Changing a Small Helical Binder Against a Phage Integrase Domain

The target is the central domain of a phage integrase from Betaproteobacteria, and the sequence shown may be one domain of the protein. Integrases of this family cut and rejoin DNA. The binder is a minibinder, a single chain of 75 residues that folds into four helices.

Target sequence: MVACLSPKAAPRKAIKAAKGDRAANSFDVIARKWFAKFSPSWAANRSSKILRRLERDIFPWIGERRMAEIAASELLSVLRRIEARGAIETAHRASQNCGQVFRYAVATGRAEPDPTGDLRGALRSLRLT

Starting binder sequence: MSEEERRILREMIEYMRRKGVPDNVYDRRAKAKEFLREYARRTGRRLSASEINELAIELLTVDEFWDFLEEYERR

Backbone model:
């Protein structure tokens, strides 16, 4: 059976697909993919705390940024705002979660490796405060 | 927080109760910014767009707001 005379797909679908592809590389989309992949192996209480931490303290500042474009200094400033409100342990845990998301992005081809260690060094230094 | 910032936070919470609290972080940020523009206009405060963005996110990250949000979501 041949239906070669069917109308072409609407341009709106093509535009929507391209827009979705761009959003797929944002920090929050990648973080949610990371969360979906690994959260089944965590206790439910830990899972909800991790997601809430990202939603509360990370996504409002950088969630819409493309993963590859987030500078180490920018991420560090976000984590230091958490410290500034007195939430030192939250800042440490957020730093760990951000590192996990970044490594996931690299491992899945969504971000380039950090050849100078700038981001890893910045995240590690937060633990000493 | 300062006493003024606590007052602003309480007014923002009332605004969100009245208007509805969005279920995602970006719509909540937008609604907080909408509230702060109205607050600045009403009180004669001059706040730049970047100051409004920073204050909105700060108000949305404090324990008091998150206590409210958890209460709101459980109904």
């Amino acid at each position: 059976m041949v239906a070669c005379l069917s109308p072409k797909a609407a341009p709106r679908k093509a535009i929507k697909a391209a827009k979705g592809d761009r959003a797929a590389n944002s920090f929050d989309v990648i973080a949610r993919k990371w969360f979906a992949k690994f959260s089944p192996s965590w206790a439910a209480n830990r899972s909800s705390k991790i997601l809430r931490r990202l939603e509360r303290d990370i996504f409002p500042w950088i969630g819409e940024r493309r993963m590859a474009e987030i500078a180490a200094s920018e991420l560090l400033s976000v984590l230091r705002r958490i410290e500034a409100r007195g939430a030192i342990e939250t800042a440490h845990r957020a730093s760990q979660n951000c590192g996990q998301v970044f490594r996931y992005a690299v491992a899945t081809g969504r971000a380039e490796p950090d050849p100078t260690g700038d981001l890893r060094g910045a995240l590690r230094s937060l633990r000493l405060t | 927080m300062s006493e003024e910032e606590r007052r602003i936070l309480r007014e923002m919470i009332e605004y969100m109760r009245r208007k509805g609290v969005p279920d995602n972080v970006y719509d909540r940020r937008a609604k907080a910014k909408e509230f702060l523009r109205e607050y600045a206009r009403r009180t004669g405060r001059r706040l730049s767009a970047s100051e409004i963005n920073e204050l909105a996110i700060e108000l949305l990250t404090v324990d008091e707001f998150w206590d409210f949000l958890e209460e709101y979501e459980r109904r």

The site lies mostly on target helices and has two characters. One part is nonpolar and aromatic, built from Phe59, Pro60 and Trp61. Around it sit charged residues: the basic Arg52, Arg56, Arg81 and Arg85, and the acidic Asp28, Glu55, Asp57 and Glu64. In the starting design, binder Val25 and Ile57 covered the nonpolar part, while binder Glu54, Glu58, Asp63 and Glu73 faced the arginines. Binder Trp66 lay against Arg52 and Arg56.

All structures and outcomes here were computed with a structure prediction model, and nothing was measured in the lab. Each step changed the best design so far, called the parent.

Step 1. The changes were V25L/N53H. In the parent, Val25 on helix 2 packed against target Phe59 and Pro60, and Asn53 on helix 3 made only slight contact with Trp61. Predicted affinity after V25L/N53H stood far below that of the parent, which was kept. Leu25 still met Phe59 but lost Pro60, His53 held no lasting contact, and binder Tyr26 lost its packing on Phe59. The longer leucine may have fitted this spot less well, though the two changes cannot be separated.

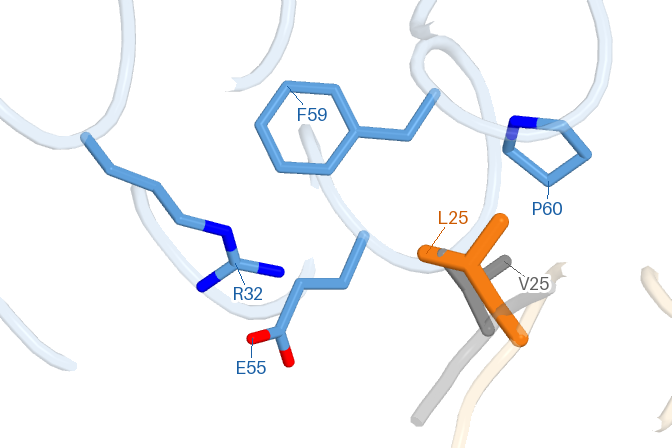
Close-up of V25L, with the old side chain in gray, the new one in orange and target residues Arg32, Glu55, Phe59 and Pro60 in blue. These views use one predicted model apiece and draw its polar contacts as dashes; only those that persist from model to model count as bonds in the text.

Step 2. The changes were Y26T/N53I. Tyr26 on helix 2 hydrogen-bonded to target Asp28 and packed against Asp28, Phe59, Gly63 and Glu64; Asn53 grazed Trp61. The interface with the target after Y26T/N53I was predicted to be far less stable, and the parent stayed. The model gave no reliable placement for the variant, so its contacts cannot be read. Threonine is much smaller than tyrosine and may have left part of that surface uncovered.

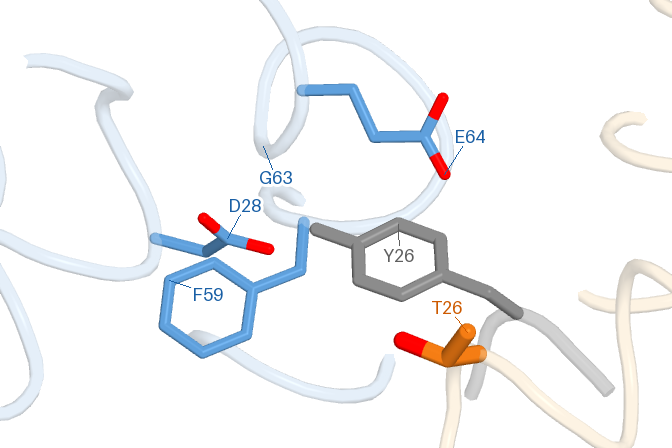
Close-up of Y26T beside target residues Asp28, Phe59, Gly63 and Glu64.

Step 3. The change was E73D, on helix 4, where Glu73 formed a salt bridge with target Arg52. The interaction between the target and the E73D variant was predicted to be about unaffected, and the parent was retained. Asp73 held no steady contact with the target. Aspartate carries the same charge on a shorter side chain, so it probably fell short of Arg52, and that salt bridge seemed to count for little here.

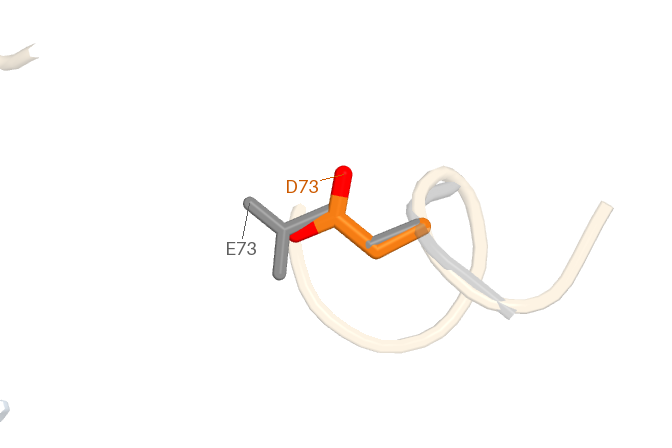
Close-up of E73D, with the old binder laid onto the new pose and no target residue close enough to be drawn.

Step 4. The changes were E54L/T61Y, both on helix 3. Glu54 packed on target Trp61 and formed a salt bridge with Arg81. Thr61 packed on Arg56 and hydrogen-bonded to it through its own backbone. Against the parent, E54L/T61Y was predicted to leave a much poorer binder, so neither change was kept. No trustworthy pose came back, and the cause stays open between the two positions.

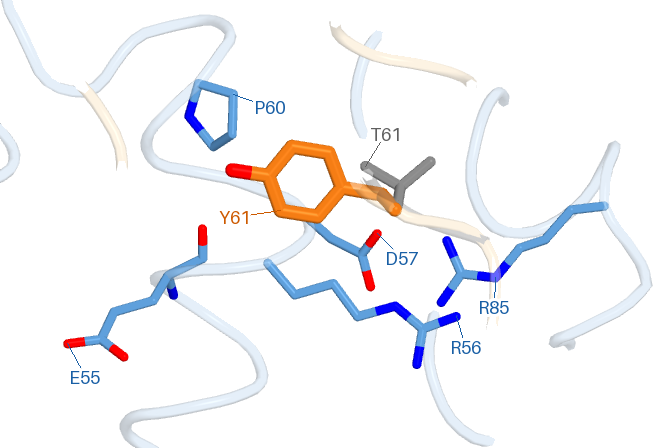
Close-up of T61Y, laid onto the earlier design's pose, near target residues Glu55, Arg56, Asp57, Pro60 and Arg85.

Step 5. The change was I57N, on helix 3, where Ile57 packed against target Pro60 and Trp61. Predicted affinity after I57N stood far below that of the parent, which remained in place. Asn57 still packed on both residues and added a hydrogen bond to the backbone of Pro60. Binder Glu58 gained packing on Trp61 and Thr61 on Pro60, while Tyr26 lost Phe59 and Gly63. A likely reason is that a polar amide suits this nonpolar surface poorly, and one hydrogen bond did not make up for it.

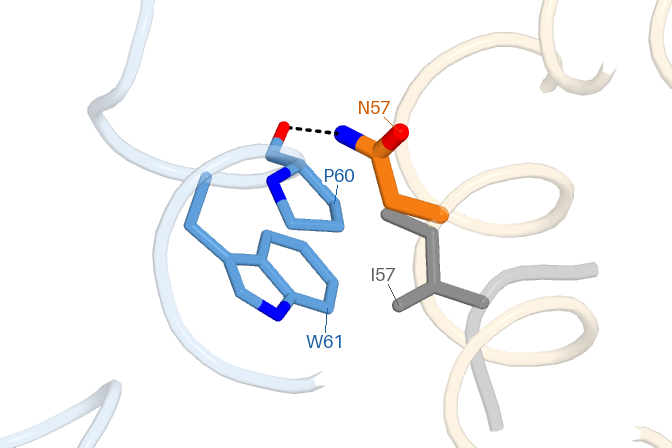
Close-up of I57N against target residues Pro60 and Trp61.

Step 6. The changes were Y15E/V62P. Tyr15 on helix 1 had no steady contact with the target, and Val62, in the loop before helix 4, only brushed Arg56. The interface after Y15E/V62P was predicted to be far less stable, and the parent was kept. The variant had no dependable pose. Since neither old residue did much at the interface, the harm may have come through the binder's own fold; proline in particular restricts the backbone.

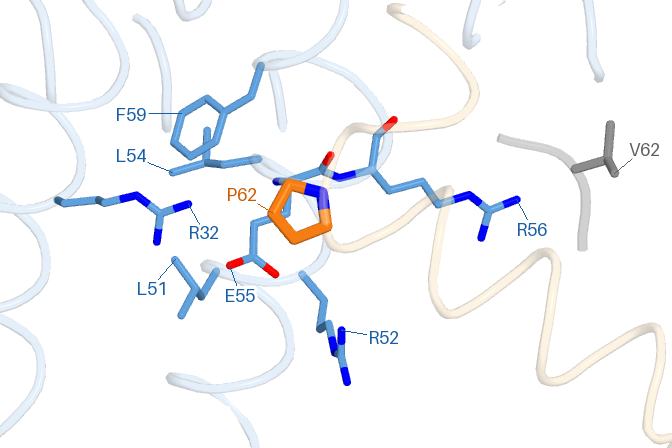
Close-up of V62P, laid onto the earlier design's pose, near target residues Arg52, Glu55, Arg56 and Phe59.

Step 7. The changes were Y26R/E54L. Tyr26 held Asp28 by a hydrogen bond and packed around Phe59, Gly63 and Glu64, and Glu54 met Trp61 and paired with Arg81. The interaction between the target and the Y26R/E54L variant was predicted to suffer, and the parent stood. Arg26 formed salt bridges with Asp28 and Glu64, and Leu54 kept Trp61 but gave up Arg81. Val25 gained Glu55, and Thr61 lost its packing on Arg56. The new charge pairs were apparently not enough to offset the losses, whichever change caused them.

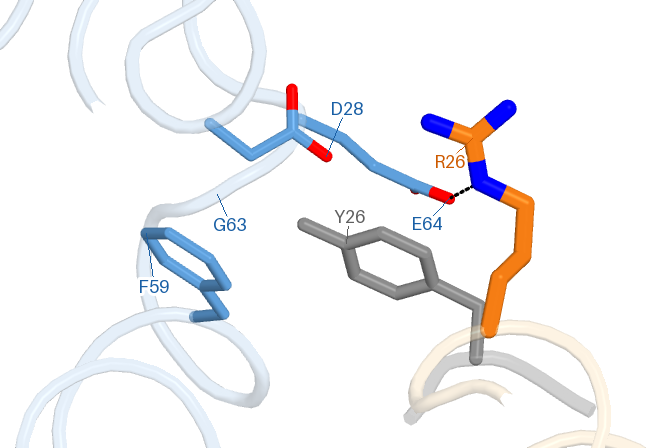
Close-up of Y26R beside target residues Asp28, Phe59, Gly63 and Glu64.

Step 8. The changes were E54R/T61D, at the two helix 3 positions already described: Glu54 against Trp61 and Arg81, Thr61 against Arg56. Against the parent, E54R/T61D was predicted to leave a much poorer binder, and it was dropped. Its placement could not be trusted. Arg54 would put a positive charge near the target's positive Arg81, which may have contributed, but the share of each change is unknown.

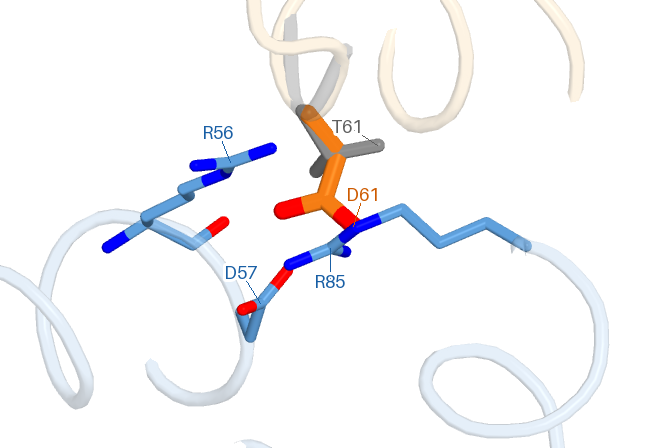
Close-up of T61D, laid onto the earlier design's pose, near target residues Arg56, Asp57 and Arg85.

Step 9. The changes were T61E/W66Y. Thr61 held Arg56 through its backbone, and Trp66 on helix 4 lay against Arg52 and Arg56. Predicted affinity after T61E/W66Y stood far below that of the parent, which was retained. Again the model offered no reliable pose. Tyrosine has a smaller aromatic surface than tryptophan and may have covered the arginines less fully, but Glu61 could equally be at fault.

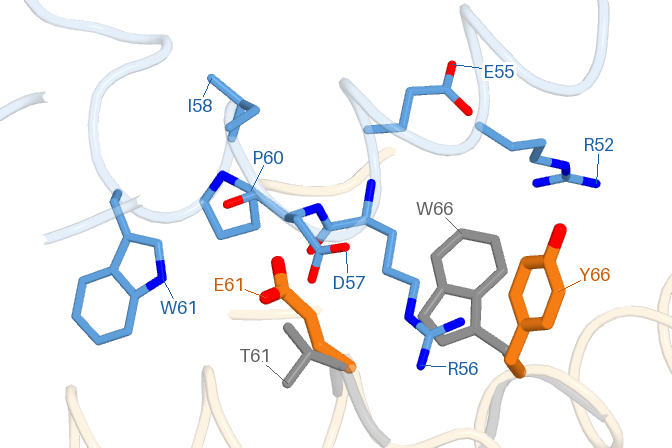
Close-up of T61E and W66Y, laid onto the earlier design's pose, near target residues Arg52, Arg56, Asp57 and Trp61.

Step 10. The changes were I57V/V62I. Ile57 packed on Pro60 and Trp61, and Val62 just reached Arg56. The interface after I57V/V62I was predicted to be less stable, and the parent was kept. Both new residues touched the same target residues as the old ones. Valine is smaller than isoleucine and probably filled the space by Pro60 and Trp61 less well, though V62I was not tested apart.

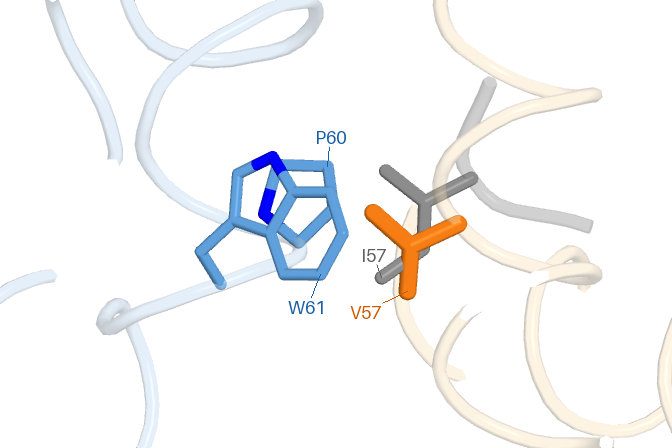
Close-up of I57V against target residues Pro60 and Trp61.

Step 11. The changes were V25F/V62D. Val25 packed on Phe59 and Pro60, and Val62 had its faint contact with Arg56. The interaction between the target and the V25F/V62D variant was predicted to suffer badly, so the parent stayed. No confident placement was found. Phenylalanine is much bulkier than valine and may have been too large here, but Asp62 was changed at the same time.

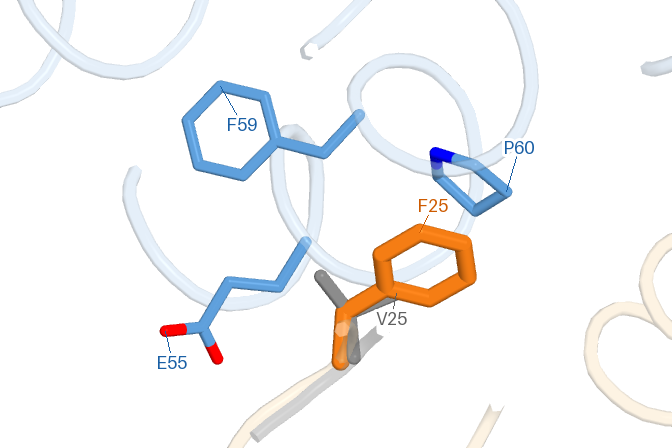
Close-up of V25F near target residues Glu55, Phe59 and Pro60.

Step 12. The change was R29K, on helix 2, where Arg29 hydrogen-bonded to the backbone of Pro60 and formed a salt bridge with Glu64. Against the parent, R29K was predicted to leave a better binder, and it became the new parent. Lys29 kept the hydrogen bond to Pro60 but not the salt bridge. The positive charge was preserved, yet the contacts do not explain the gain.

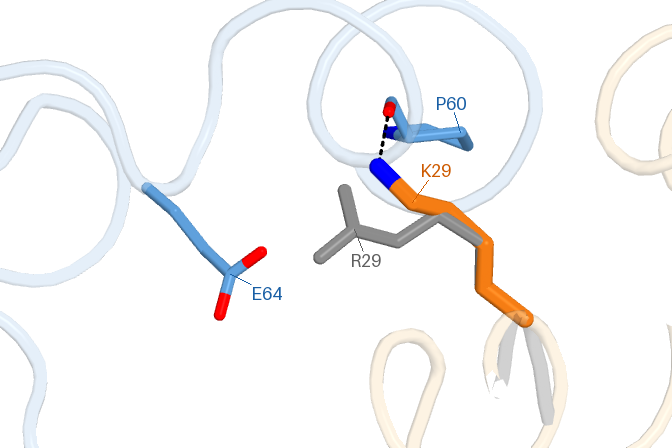
Close-up of R29K, with the old binder laid onto the new pose, beside target residues Pro60 and Glu64.

Step 13. The change was E70Y, on helix 4. In the new parent, Glu70 was the residue paired with Arg52 by a salt bridge. Predicted affinity after E70Y stood below that of the parent, which was kept. Tyr70 packed on Arg52 instead. The likely reason is the loss of a negative charge opposite the positive arginine.

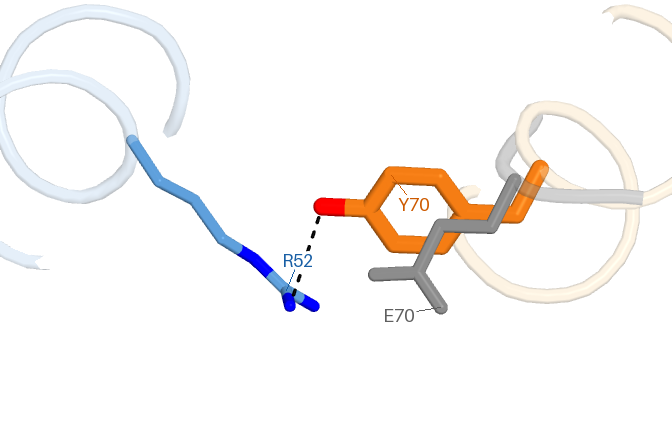
Close-up of E70Y beside target residue Arg52.

Step 14. The changes were T61Q/E73W. Thr61 held Arg56 through its backbone hydrogen bond, and in this parent Glu73 had no steady contact. The interface after T61Q/E73W was predicted to be far less stable, and the parent remained. Gln61 kept the bond to Arg56 and added one from its side chain to the backbone of Asp57, while Trp73 touched nothing steadily. These contacts do not account for so large a drop.

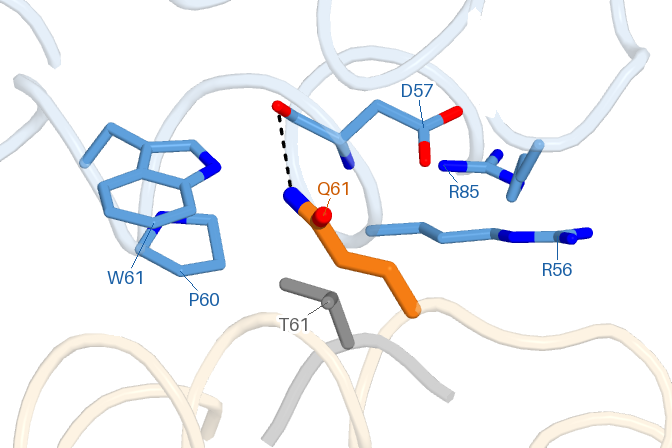
Close-up of T61Q near target residues Arg56, Asp57, Pro60, Trp61 and Arg85.

Step 15. The changes were T61F/E73R, with the same starting contacts: Thr61 on Arg56, Glu73 on nothing steady. The interaction between the target and the T61F/E73R variant was predicted to suffer badly, and the parent was kept. There was no dependable pose to read. Arg73 would put a positive charge in the region of the target's Arg52, a possible cost, but Phe61 may matter as much.

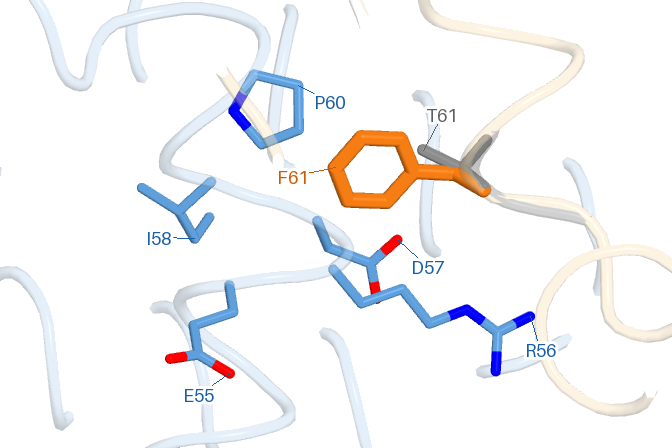
Close-up of T61F, laid onto the earlier design's pose, near target residues Glu55, Arg56, Asp57 and Pro60.

Step 16. The changes were Y26N/Y72W. Tyr26 hydrogen-bonded to Asp28 and packed on Arg22, Asp28, Phe59, Gly63 and Glu64, while Tyr72 on helix 4 had no steady target contact. Against the parent, Y26N/Y72W was predicted to leave a better binder, and both changes were carried forward. Asn26 packed only on Glu64, and Trp72 touched nothing steadily. Nearby, Val25 gained Glu55, Lys29 formed a salt bridge with Glu64, and Glu58 packed on Trp61. The smaller asparagine may have let its neighbors settle closer, but the gain cannot be assigned to either change.

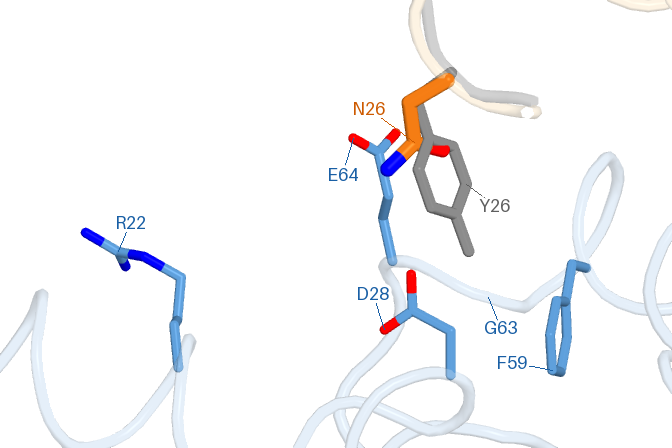
Close-up of Y26N near target residues Arg22, Asp28, Phe59, Gly63 and Glu64.

Step 17. The changes were E54P/V62S. Glu54 packed on Trp61 and paired with Arg81, and Val62 barely met Arg56. Predicted affinity after E54P/V62S stood above that of the parent, and both changes were adopted. Pro54 kept Trp61 but lost Arg81, Ser62 made the same faint contact as before, and Asp63 gained a salt bridge with Arg85. That added pairing of opposite charges may have helped, though the two changes were never separated.

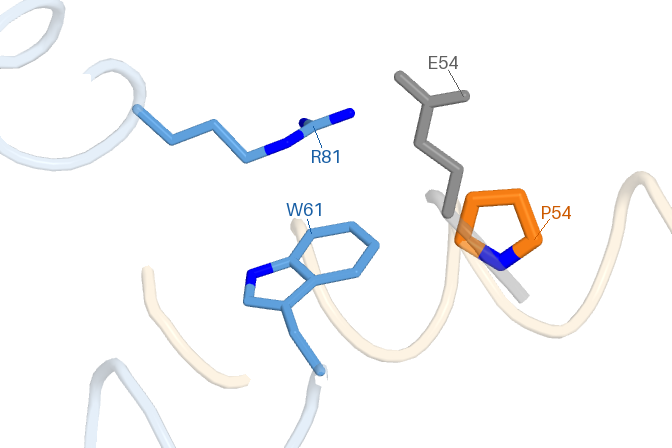
Close-up of E54P beside target residues Trp61 and Arg81.

The design from step 17 was the best overall, predicted to bind far better than the starting one. It carries Y26N, R29K, E54P, V62S and Y72W.

Final binder sequence: MSEEERRILREMIEYMRRKGVPDNVNDRKAKAKEFLREYARRTGRRLSASEINPLAIELLTSDEFWDFLEEWERR

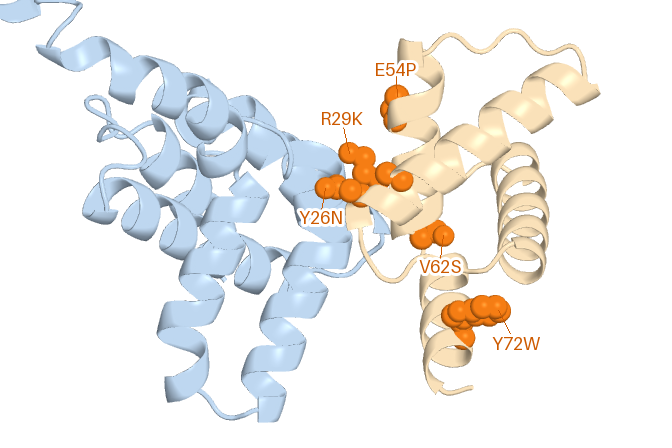
The whole final complex, with the target in pale blue, the binder in pale orange and the side chains that differ from the start as orange spheres.

What does this target want from a binder? At its nonpolar center, the predictions favor compact, nonpolar side chains. Ile57 is the clearest case: asparagine alone was far worse against Pro60 and Trp61, and valine, tested with another change, was also worse. Val25 appears to suit Phe59 and Pro60, since the larger leucine and phenylalanine both came with large losses, each alongside a second change.

Around that center, the predictions favor charges opposite to the target's. Acids suit its arginines: Glu58 faces Arg81, Asp63 faces Arg56 and Arg85, and helix 4 offers Glu70 or Glu73 to Arg52. Replacing Glu70 alone cost affinity, while shortening Glu73 changed little; Glu58 and Asp63 were never varied. At position 29 a basic residue serves Pro60 and Glu64, and lysine was preferred to arginine.

Other positions call for more caution. Thr61 is best left alone: all five replacements were far worse, always with a partner change and for no reason the contacts reveal. Trp66 covers Arg52 and Arg56, and its one replacement, also paired, failed badly. Position 26 accepted asparagine with Y72W, but threonine and arginine fared worse in other pairs. Position 54 accepted proline with V62S, while leucine and arginine did not do well in theirs.

The things to avoid, then, are a polar side chain at position 57, bulkier residues at position 25, and the loss of the acid at position 70. A new hydrogen bond or salt bridge is not proof of improvement either, since several variants gained one and were still predicted to bind less well.